Substitutions in a nanobody against a bacterial toxin

The target was a bacterial toxin, or possibly one domain of it, and the binder was a nanobody (VHH).

Target sequence: MRKLLQDRAAERDLIGIATYTYKTWGPRQTDRYLDLLEEGIRRIAQHPEAGEPRDDLLPHYWSVRIEHHVVFYTFTDSEVRIRRVLHEMMDLGRHL

Starting nanobody: QVQLVESGGGLVQAGGSLRLSCAASGRTSRIFLMGWFRQAPGKEREFVAAIDVKKDITYYADSVKGRFTISRDNAKNTVYLQMNSLKPEDTAVYYCAALALIRRFSGYPSPRAYWGQGTQVTVSS

Structure prediction before any mutation:
Amino acid sequence: MRKLLQDRAAERDLIGIATYTYKTWGPRQTDRYLDLLEEGIRRIAQHPEAGEPRDDLLPHYWSVRIEHHVVFYTFTDSEVRIRRVLHEMMDLGRHL
Amino acid sequence: QVQLVESGGGLVQAGGSLRLSCAASGRTSRIFLMGWFRQAPGKEREFVAAIDVKKDITYYADSVKGRFTISRDNAKNTVYLQMNSLKPEDTAVYYCAALALIRRFSGYPSPRAYWGQGTQVTVSS
């Protein structure tokens, strides 16, 4: 199993998602939604080649849609690195 | 890993004031947001106010803007909700809730919510 790493930008993205969900739907929904994101990220770490290649956006980037967010990552034989977690409605070229 | 204890609720006449406190204990260094929700009988729980404890940025529901003030003390582990000009519509159980970064599965850091048991606020006419 590859080592799972997280860029500081992805951590900030998750903090923002959690803050928004907390204010809008409350702490219970925040935990449920973050659990879904985390489960999806765990699946990425297990099978990173199952995602969508996104060399159209950045070299060697991959993505997986989880609920209303798109997780962007890169990987090698030994690690998976979560780069960003962006809302599906964002202009991805502007925010990467 | 984080426990939240609310206090300060009670019975007050319309136009009065109350101050709620929420003390956090446990692994509090990873808390980045603390705030308040309320639930009136037969209604859905609604957001009241929150403070980003790192940046001191505050957020308020429209229904309480100008009447309620959220703050925290220098210890960073307690937040207060000063409720002024109280109305019967403010009657509810008030819940403290916080977000903290924790290491979930495999040590991957992610936000998690914590909440208290609630404190009753009753505003009489």

The site on the toxin was mostly helical. One stretch ran from E11 to K23 and presented L14, I15, A18, T19 and Y22. A loop at G26 led into another, from P27 to R42, where L34 and I41 lay among the acidic D31, D35 and E38. A strand carrying L4, L5 and Q6 completed the surface. Residues are numbered sequentially along each chain, not by an antibody scheme.

All structures here were computed, so every effect on binding is a prediction and not a measurement. Each variant carried a single substitution and was compared with the current lead, the best design up to that point, which at first was the starting nanobody.

1. F to Q at position 32, in CDR1. The phenylalanine rested against the toxin's I15. This variant was predicted to bind far worse and was dropped. Glutamine still reached I15, and the binder's P111 came into contact with that residue too. A flexible polar amide was probably a poor replacement for a broad, rigid ring beside a hydrophobic side chain.

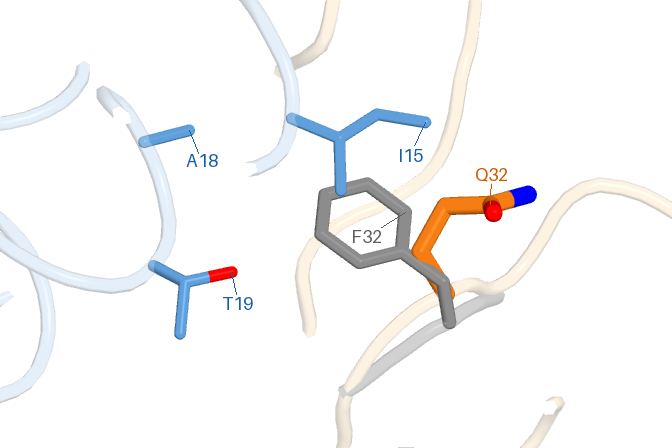
F to Q at position 32 with the toxin's I15, A18 and T19; in the close-ups the old side chain is gray, the new one orange and the target's residues blue. These views use one predicted model apiece and draw its polar contacts as dashes; the text follows the consensus of the predictions, so the two can differ.

2. A to S at position 113, in CDR3. The alanine touched the toxin's P27 and hydrogen bonded through its backbone to the toxin's D31. Predicted binding stayed about the same, and alanine was retained. Serine kept those interactions and added hydrogen bonds to D31 and the backbone of P27, while the binder's R112 formed a salt bridge with the toxin's D35. However, the binder's A97 lost the toxin's P27, and its F105 lost the toxin's E38. A hydroxyl gives up water to make such bonds, which may be why they brought no net gain.

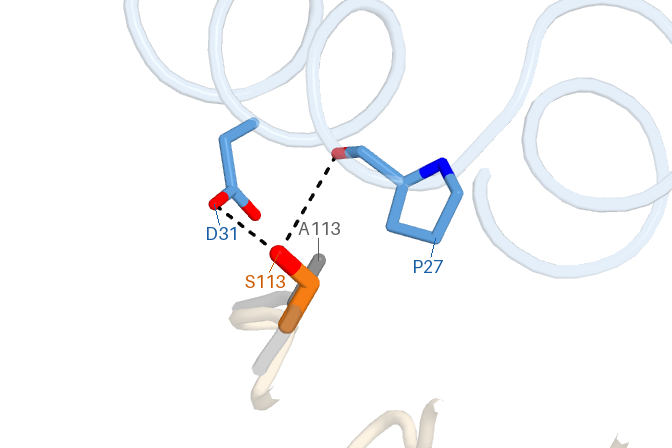
A to S at position 113, shown with the toxin's P27 and D31.

3. L to I at position 99, in CDR3. The leucine lay against the toxin's A18 and Y22. The substitution was expected to hurt badly, so leucine stayed. No reliable placement on the toxin emerged, leaving no new contacts to read. Isoleucine is about as large and hydrophobic as leucine but branches closer to the backbone, which suggested that this spot depended on side-chain shape.

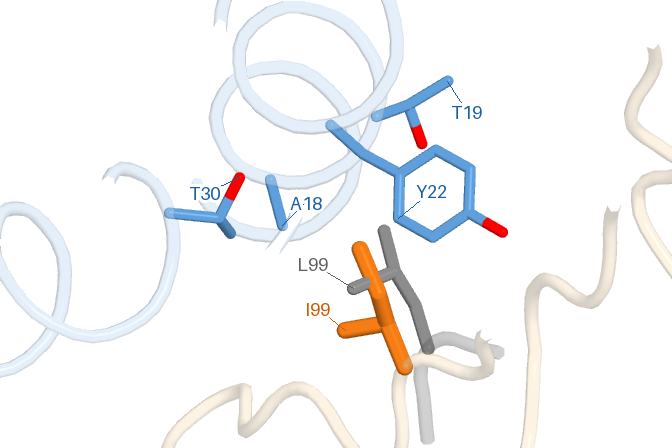
L to I at position 99 beside the toxin's A18, T19, Y22 and T30.

4. G to E at position 35, in CDR1. The glycine's backbone made a hydrogen bond to the toxin's Y22. The variant was expected to be a much weaker binder and was set aside. Its position on the toxin could not be modelled with confidence. Having no side chain, glycine presumably let the tyrosine approach the nanobody's backbone, whereas glutamate would have put both bulk and charge into that space.

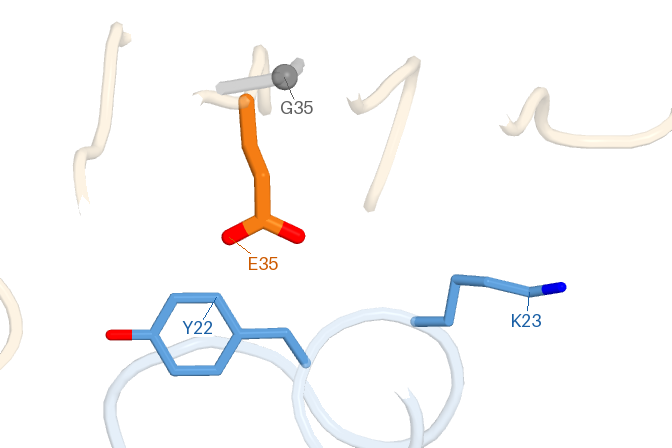
G to E at position 35, with the toxin's Y22 and K23.

5. R to Y at position 112, in CDR3. The arginine only grazed the toxin's D31. The substitution was predicted to diminish binding and was not kept. Tyrosine made marginal contact with the toxin's L34, and the neighbouring binder residue A113 lost both its packing on the toxin's P27 and its backbone hydrogen bond to D31. Some new packing appeared elsewhere, including the binder's F32 on the toxin's A18. The likely costs were the disturbance at A113 and the removal of a positive charge near an acidic surface.

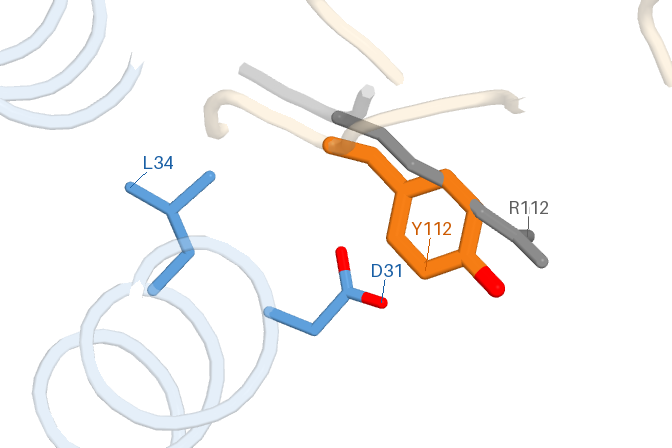
R to Y at position 112 near the toxin's D31 and L34.

6. L to M at position 33, in CDR1. The leucine sat against the toxin's T19 and Y22. With methionine the modelled interaction got much weaker, and the current lead stood. The new side chain touched the same residues, and the only loss was between the binder's F105 and the toxin's E38, so the contacts did not explain so large a drop. Possibly the longer, more flexible chain fitted less snugly than a branched one.

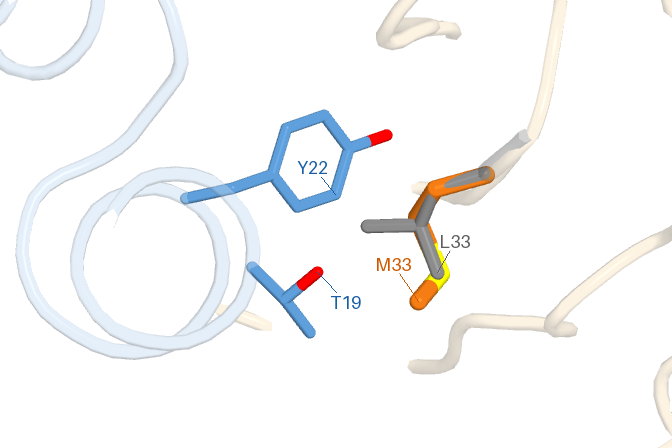
L to M at position 33, drawn with the toxin's T19 and Y22.

7. F to V at position 32. This again replaced the CDR1 ring that lay on the toxin's I15. The variant was predicted to bind much worse and was discarded. Valine still touched I15, and the binder's R112 gained a salt bridge with the toxin's D35. Since valine is nonpolar, glutamine's polarity could not have been the whole problem at this position. The loss of the ring's broad surface fitted both results.

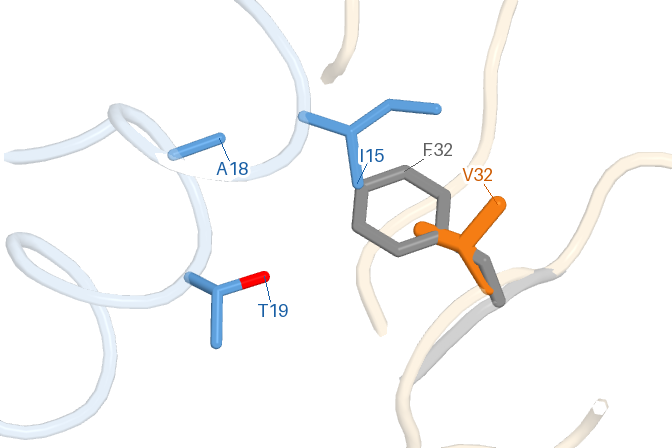
V in place of F at position 32, with the toxin's I15, A18 and T19.

8. L to N at position 101, in CDR3. The leucine packed against the toxin's E11 and I15. This was expected to make little difference to binding, and the current lead remained in place. Asparagine gave up the packing and formed a hydrogen bond to E11. With one charged and one hydrophobic neighbour, the position could apparently trade one kind of contact for the other.

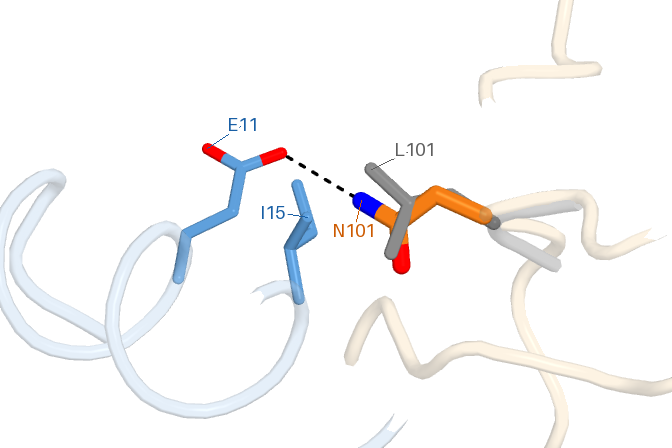
L to N at position 101 alongside the toxin's E11 and I15.

9. K to S at position 55, in CDR2. The lysine had no persistent contact with the toxin. The variant was expected to be a weaker binder, so lysine was retained. Serine made no lasting contact either, and the interface offered no explanation. An effect on the loop's shape or on longer-range electrostatics was possible, but only a guess.

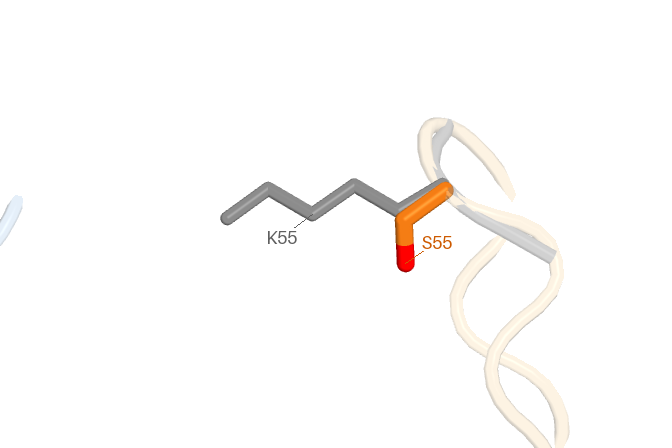
K to S at position 55, with no toxin residue near enough to be drawn.

10. F to L at position 32. Here the phenylalanine on the toxin's I15 gave way to a fairly large aliphatic residue. The substitution was predicted to diminish binding sharply and was rejected. Leucine kept contact with I15, but the binder's L33, L101 and F105 lost their packing on the toxin's T19, E11 and E38, respectively. The ring may therefore have helped seat the surrounding loops as well as covering I15.

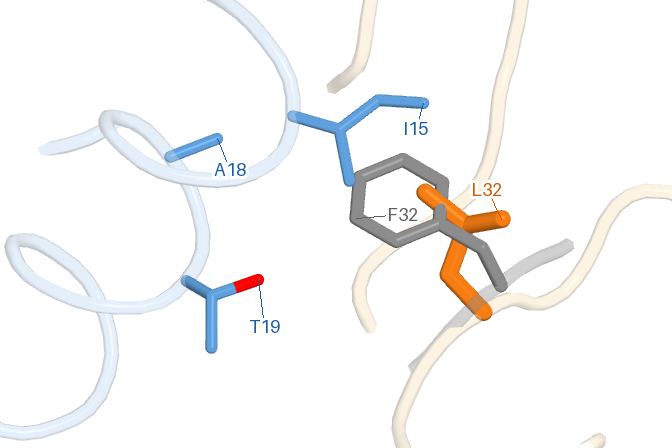
F to L at position 32, shown with the toxin's I15, A18 and T19.

11. L to I at position 101. The leucine here was the one touching the toxin's E11 and I15. The variant was predicted to bind better and became the current lead. Isoleucine packed on I15 but not E11, and the binder's R112 formed a salt bridge with the toxin's D35. That bridge had also appeared in variants 2 and 7 with no overall benefit, so it was an unconvincing explanation alone. Branching at the beta carbon restricts the backbone and may have steadied this part of CDR3.

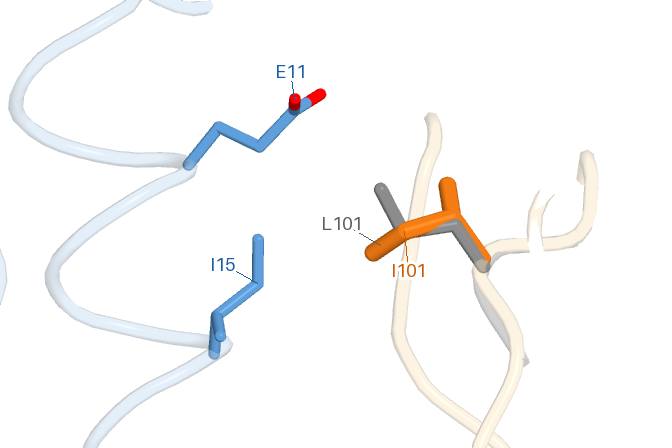
L to I at position 101, with the toxin's E11 and I15.

12. P to Y at position 111, in CDR3. The proline nestled among the toxin's L14, A18 and L34. The modelled interaction became far weaker, and proline stayed. Tyrosine kept L14 and L34 but lost A18, and both its backbone and the binder's S110 hydrogen bonded to the toxin's E38. Meanwhile, salt bridges disappeared between the binder's R30 and the toxin's E11, and between the binder's R104 and the toxin's D35. The loop had probably rearranged around a residue that lacked proline's compact, rigid shape.

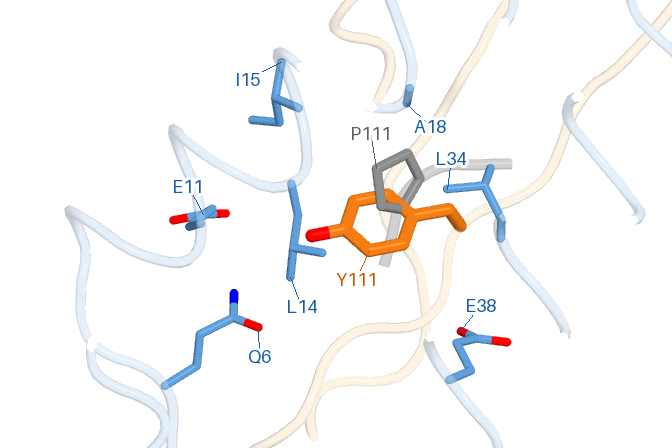
P to Y at position 111 among toxin residues including L14, A18, L34 and E38.

13. I to T at position 101. The isoleucine of the current lead rested on the toxin's I15. Predicted binding was essentially unchanged, and isoleucine was carried on. Threonine only brushed the toxin's E11 and I15. Elsewhere, the binder's Y108 exchanged the toxin's I82 for L14, and the binder's R45 came near the toxin's similarly charged R28. Threonine shares isoleucine's beta branch, so its matching the current lead with so little contact suggested that local shape mattered more here than hydrophobic packing.

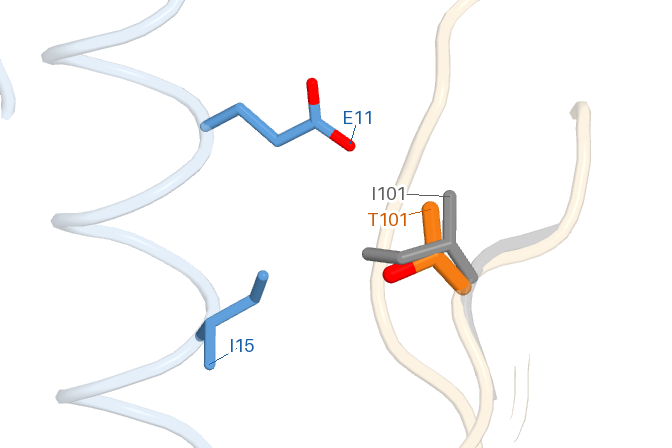
I to T at position 101 next to the toxin's E11 and I15.

14. P to T at position 111. A small polar residue replaced the proline that contacted the toxin's L14, A18 and L34. This was expected to hurt severely and was not adopted. Threonine retained only L34. The binder's I101 came off the toxin's I15, and the salt bridge from the binder's R30 to the toxin's E11 was lost, although the binder's F32 and L99 picked up the toxin's A18 and T30, respectively. Small size was evidently not enough, and proline probably both filled the hydrophobic patch and fixed the loop's path.

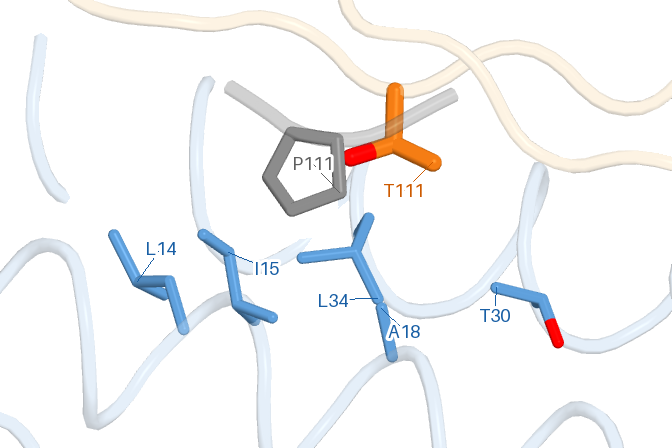
P to T at position 111, with the toxin's L14, I15, A18, T30 and L34.

15. P to W at position 111. The same proline, set against the toxin's L14, A18 and L34, was exchanged for the largest aromatic residue. The variant was expected to be a far weaker binder and was dropped. Modelling produced no dependable arrangement of the complex. Tryptophan was plausibly too bulky and, like tyrosine and threonine, could not constrain the backbone as proline did.

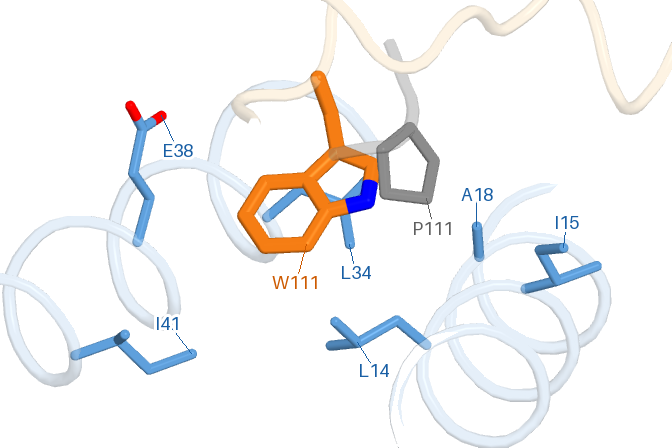
P to W at position 111, surrounded by the toxin's L14, I15, A18, L34, E38 and I41.

16. F to P at position 32. The current lead still had phenylalanine against the toxin's I15. The substitution was predicted to diminish binding, and the ring was kept. Proline touched I15, but contacts around the toxin's Y22 were reshuffled. The binder's L33 lost its packing there and G35 its backbone hydrogen bond, while the binder's A113 took up both kinds of contact. Every replacement at position 32 had reached I15 without matching phenylalanine, which again pointed to the ring's size and shape.

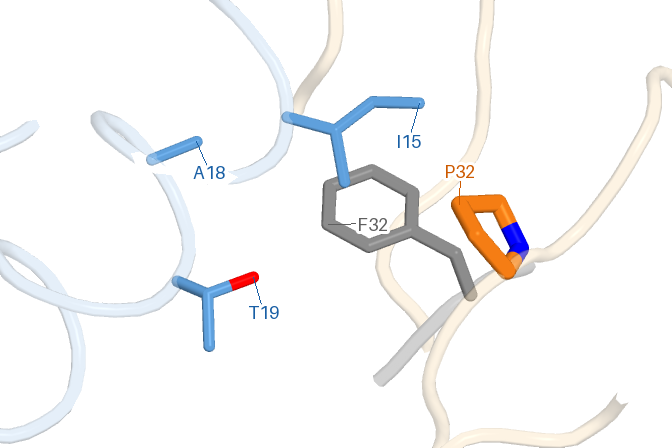
F to P at position 32 beside the toxin's I15, A18 and T19.

17. L to D at position 99. This put an acid in place of the leucine lying on the toxin's A18 and Y22. The variant was predicted to bind far worse and was discarded. As with isoleucine, no trustworthy bound structure was obtained. Burying a carboxylate against a methyl group and an aromatic ring would be costly, and the two results together suggested a need for both leucine's nonpolar character and its shape.

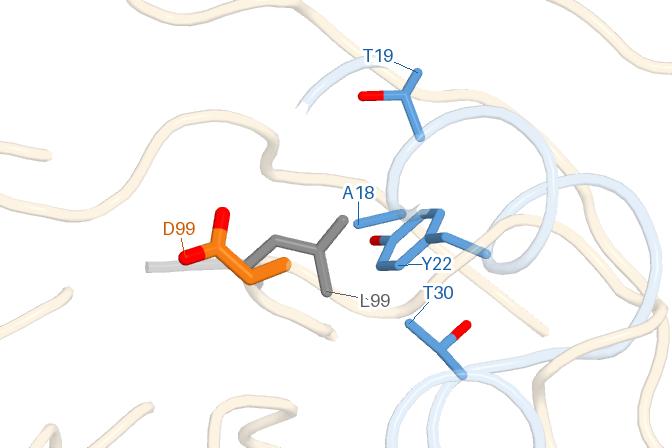
L to D at position 99, with the variant overlaid on the earlier design's pose and the toxin's A18, T19, Y22 and T30 drawn.

18. S to P at position 106, in CDR3. The serine made no consistent contact with the toxin. The substitution was predicted to boost binding, and the variant became the current lead, with I101 retained. Proline itself only skimmed the toxin's L4, but its neighbours shifted. The binder's Y108 left the toxin's L4 and Q6, giving up its hydrogen bond to Q6, and settled against L14 and E38, while the binder's R104 gained packing on the toxin's L34. The benefit was probably indirect, with proline holding the loop in a shape suited to the helical surface.

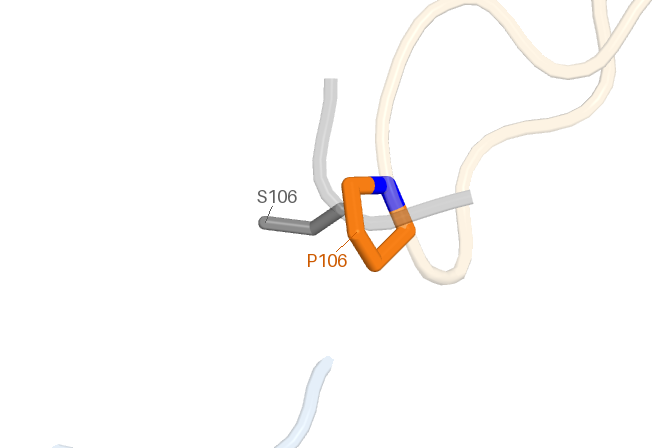
S to P at position 106, where no toxin residue lies close enough to be shown.

19. P to V at position 109, in CDR3. The proline packed against the toxin's Q6 and made a backbone hydrogen bond to it. This was expected to help, and valine joined I101 and P106 in the current lead. It preserved the hydrogen bond and packed against the toxin's E11 instead, while the binder's Y108 regained contact with the toxin's Q6. The binder's R104, F105 and W115 lost contacts with the toxin's L34, I41 and R28, respectively. Valine favors an extended backbone and may have sat more comfortably beside the toxin's strand, though the mixed contact changes left the cause uncertain.

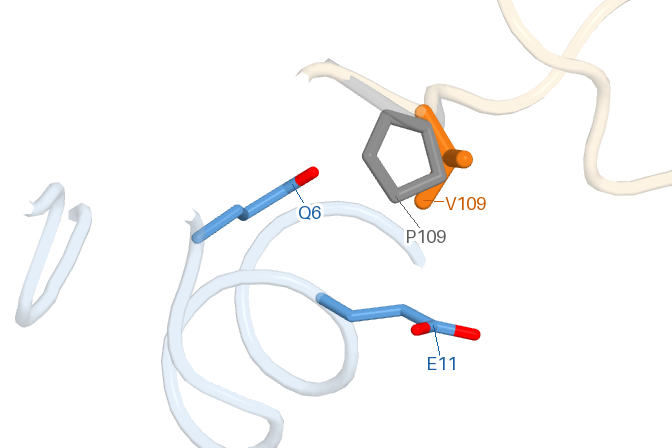
P to V at position 109, with the toxin's Q6 and E11.

The best design overall was variant 19, carrying L to I at position 101, S to P at position 106 and P to V at position 109. It was predicted to bind far better than the starting nanobody, and its interface was modelled with confidence.

Final sequence: QVQLVESGGGLVQAGGSLRLSCAASGRTSRIFLMGWFRQAPGKEREFVAAIDVKKDITYYADSVKGRFTISRDNAKNTVYLQMNSLKPEDTAVYYCAALAIIRRFPGYVSPRAYWGQGTQVTVSS

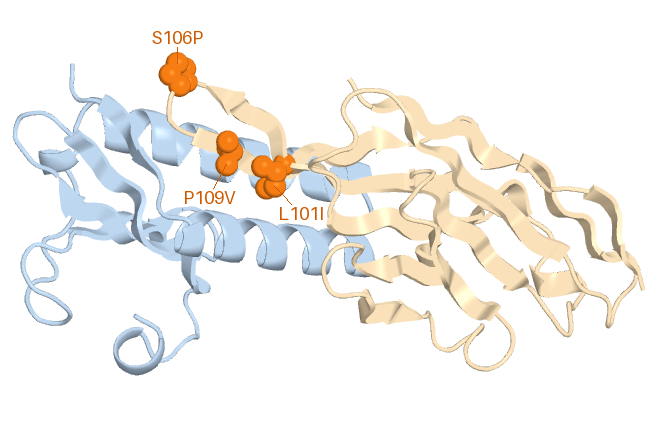
The whole final complex, with the toxin in pale blue, the nanobody in pale orange and the side chains that differ from the start as orange spheres.

The predictions favored a closely fitted, largely nonpolar core against the toxin's helices. That meant the binder's F32 on the toxin's I15, L33 on T19 and Y22, L99 on A18 and Y22, and P111 on L14, A18 and L34. Glycine at binder position 35 appeared to leave room for the toxin's Y22 to bond to the backbone. The binder's framework residues F37, F47 and W115 covered the toxin from Y22 to P27, and its F105 and Y108 lay around the toxin's E38, although none of these was varied.

Around that core, the modelled complex paired binder arginines with toxin acids: R30 with E11, R104 with D35 and E38, and R112 with D31 and D35. Of these only R112 was tested, and arginine was preferred to tyrosine. Binder position 113 accepted alanine or serine. The predicted gains all lay in CDR3 and seemed to concern loop shape, with a beta-branched residue at 101, proline at 106 and valine at 109.

The predictions argued against removing the ring at 32, placing an acid at 35 or 99, replacing the proline at 111, and making even conservative swaps of the leucines at 33 and 99. They also cautioned against treating a residue without contacts, such as the binder's K55, as free to change, or assuming that an added hydrogen bond would improve a design.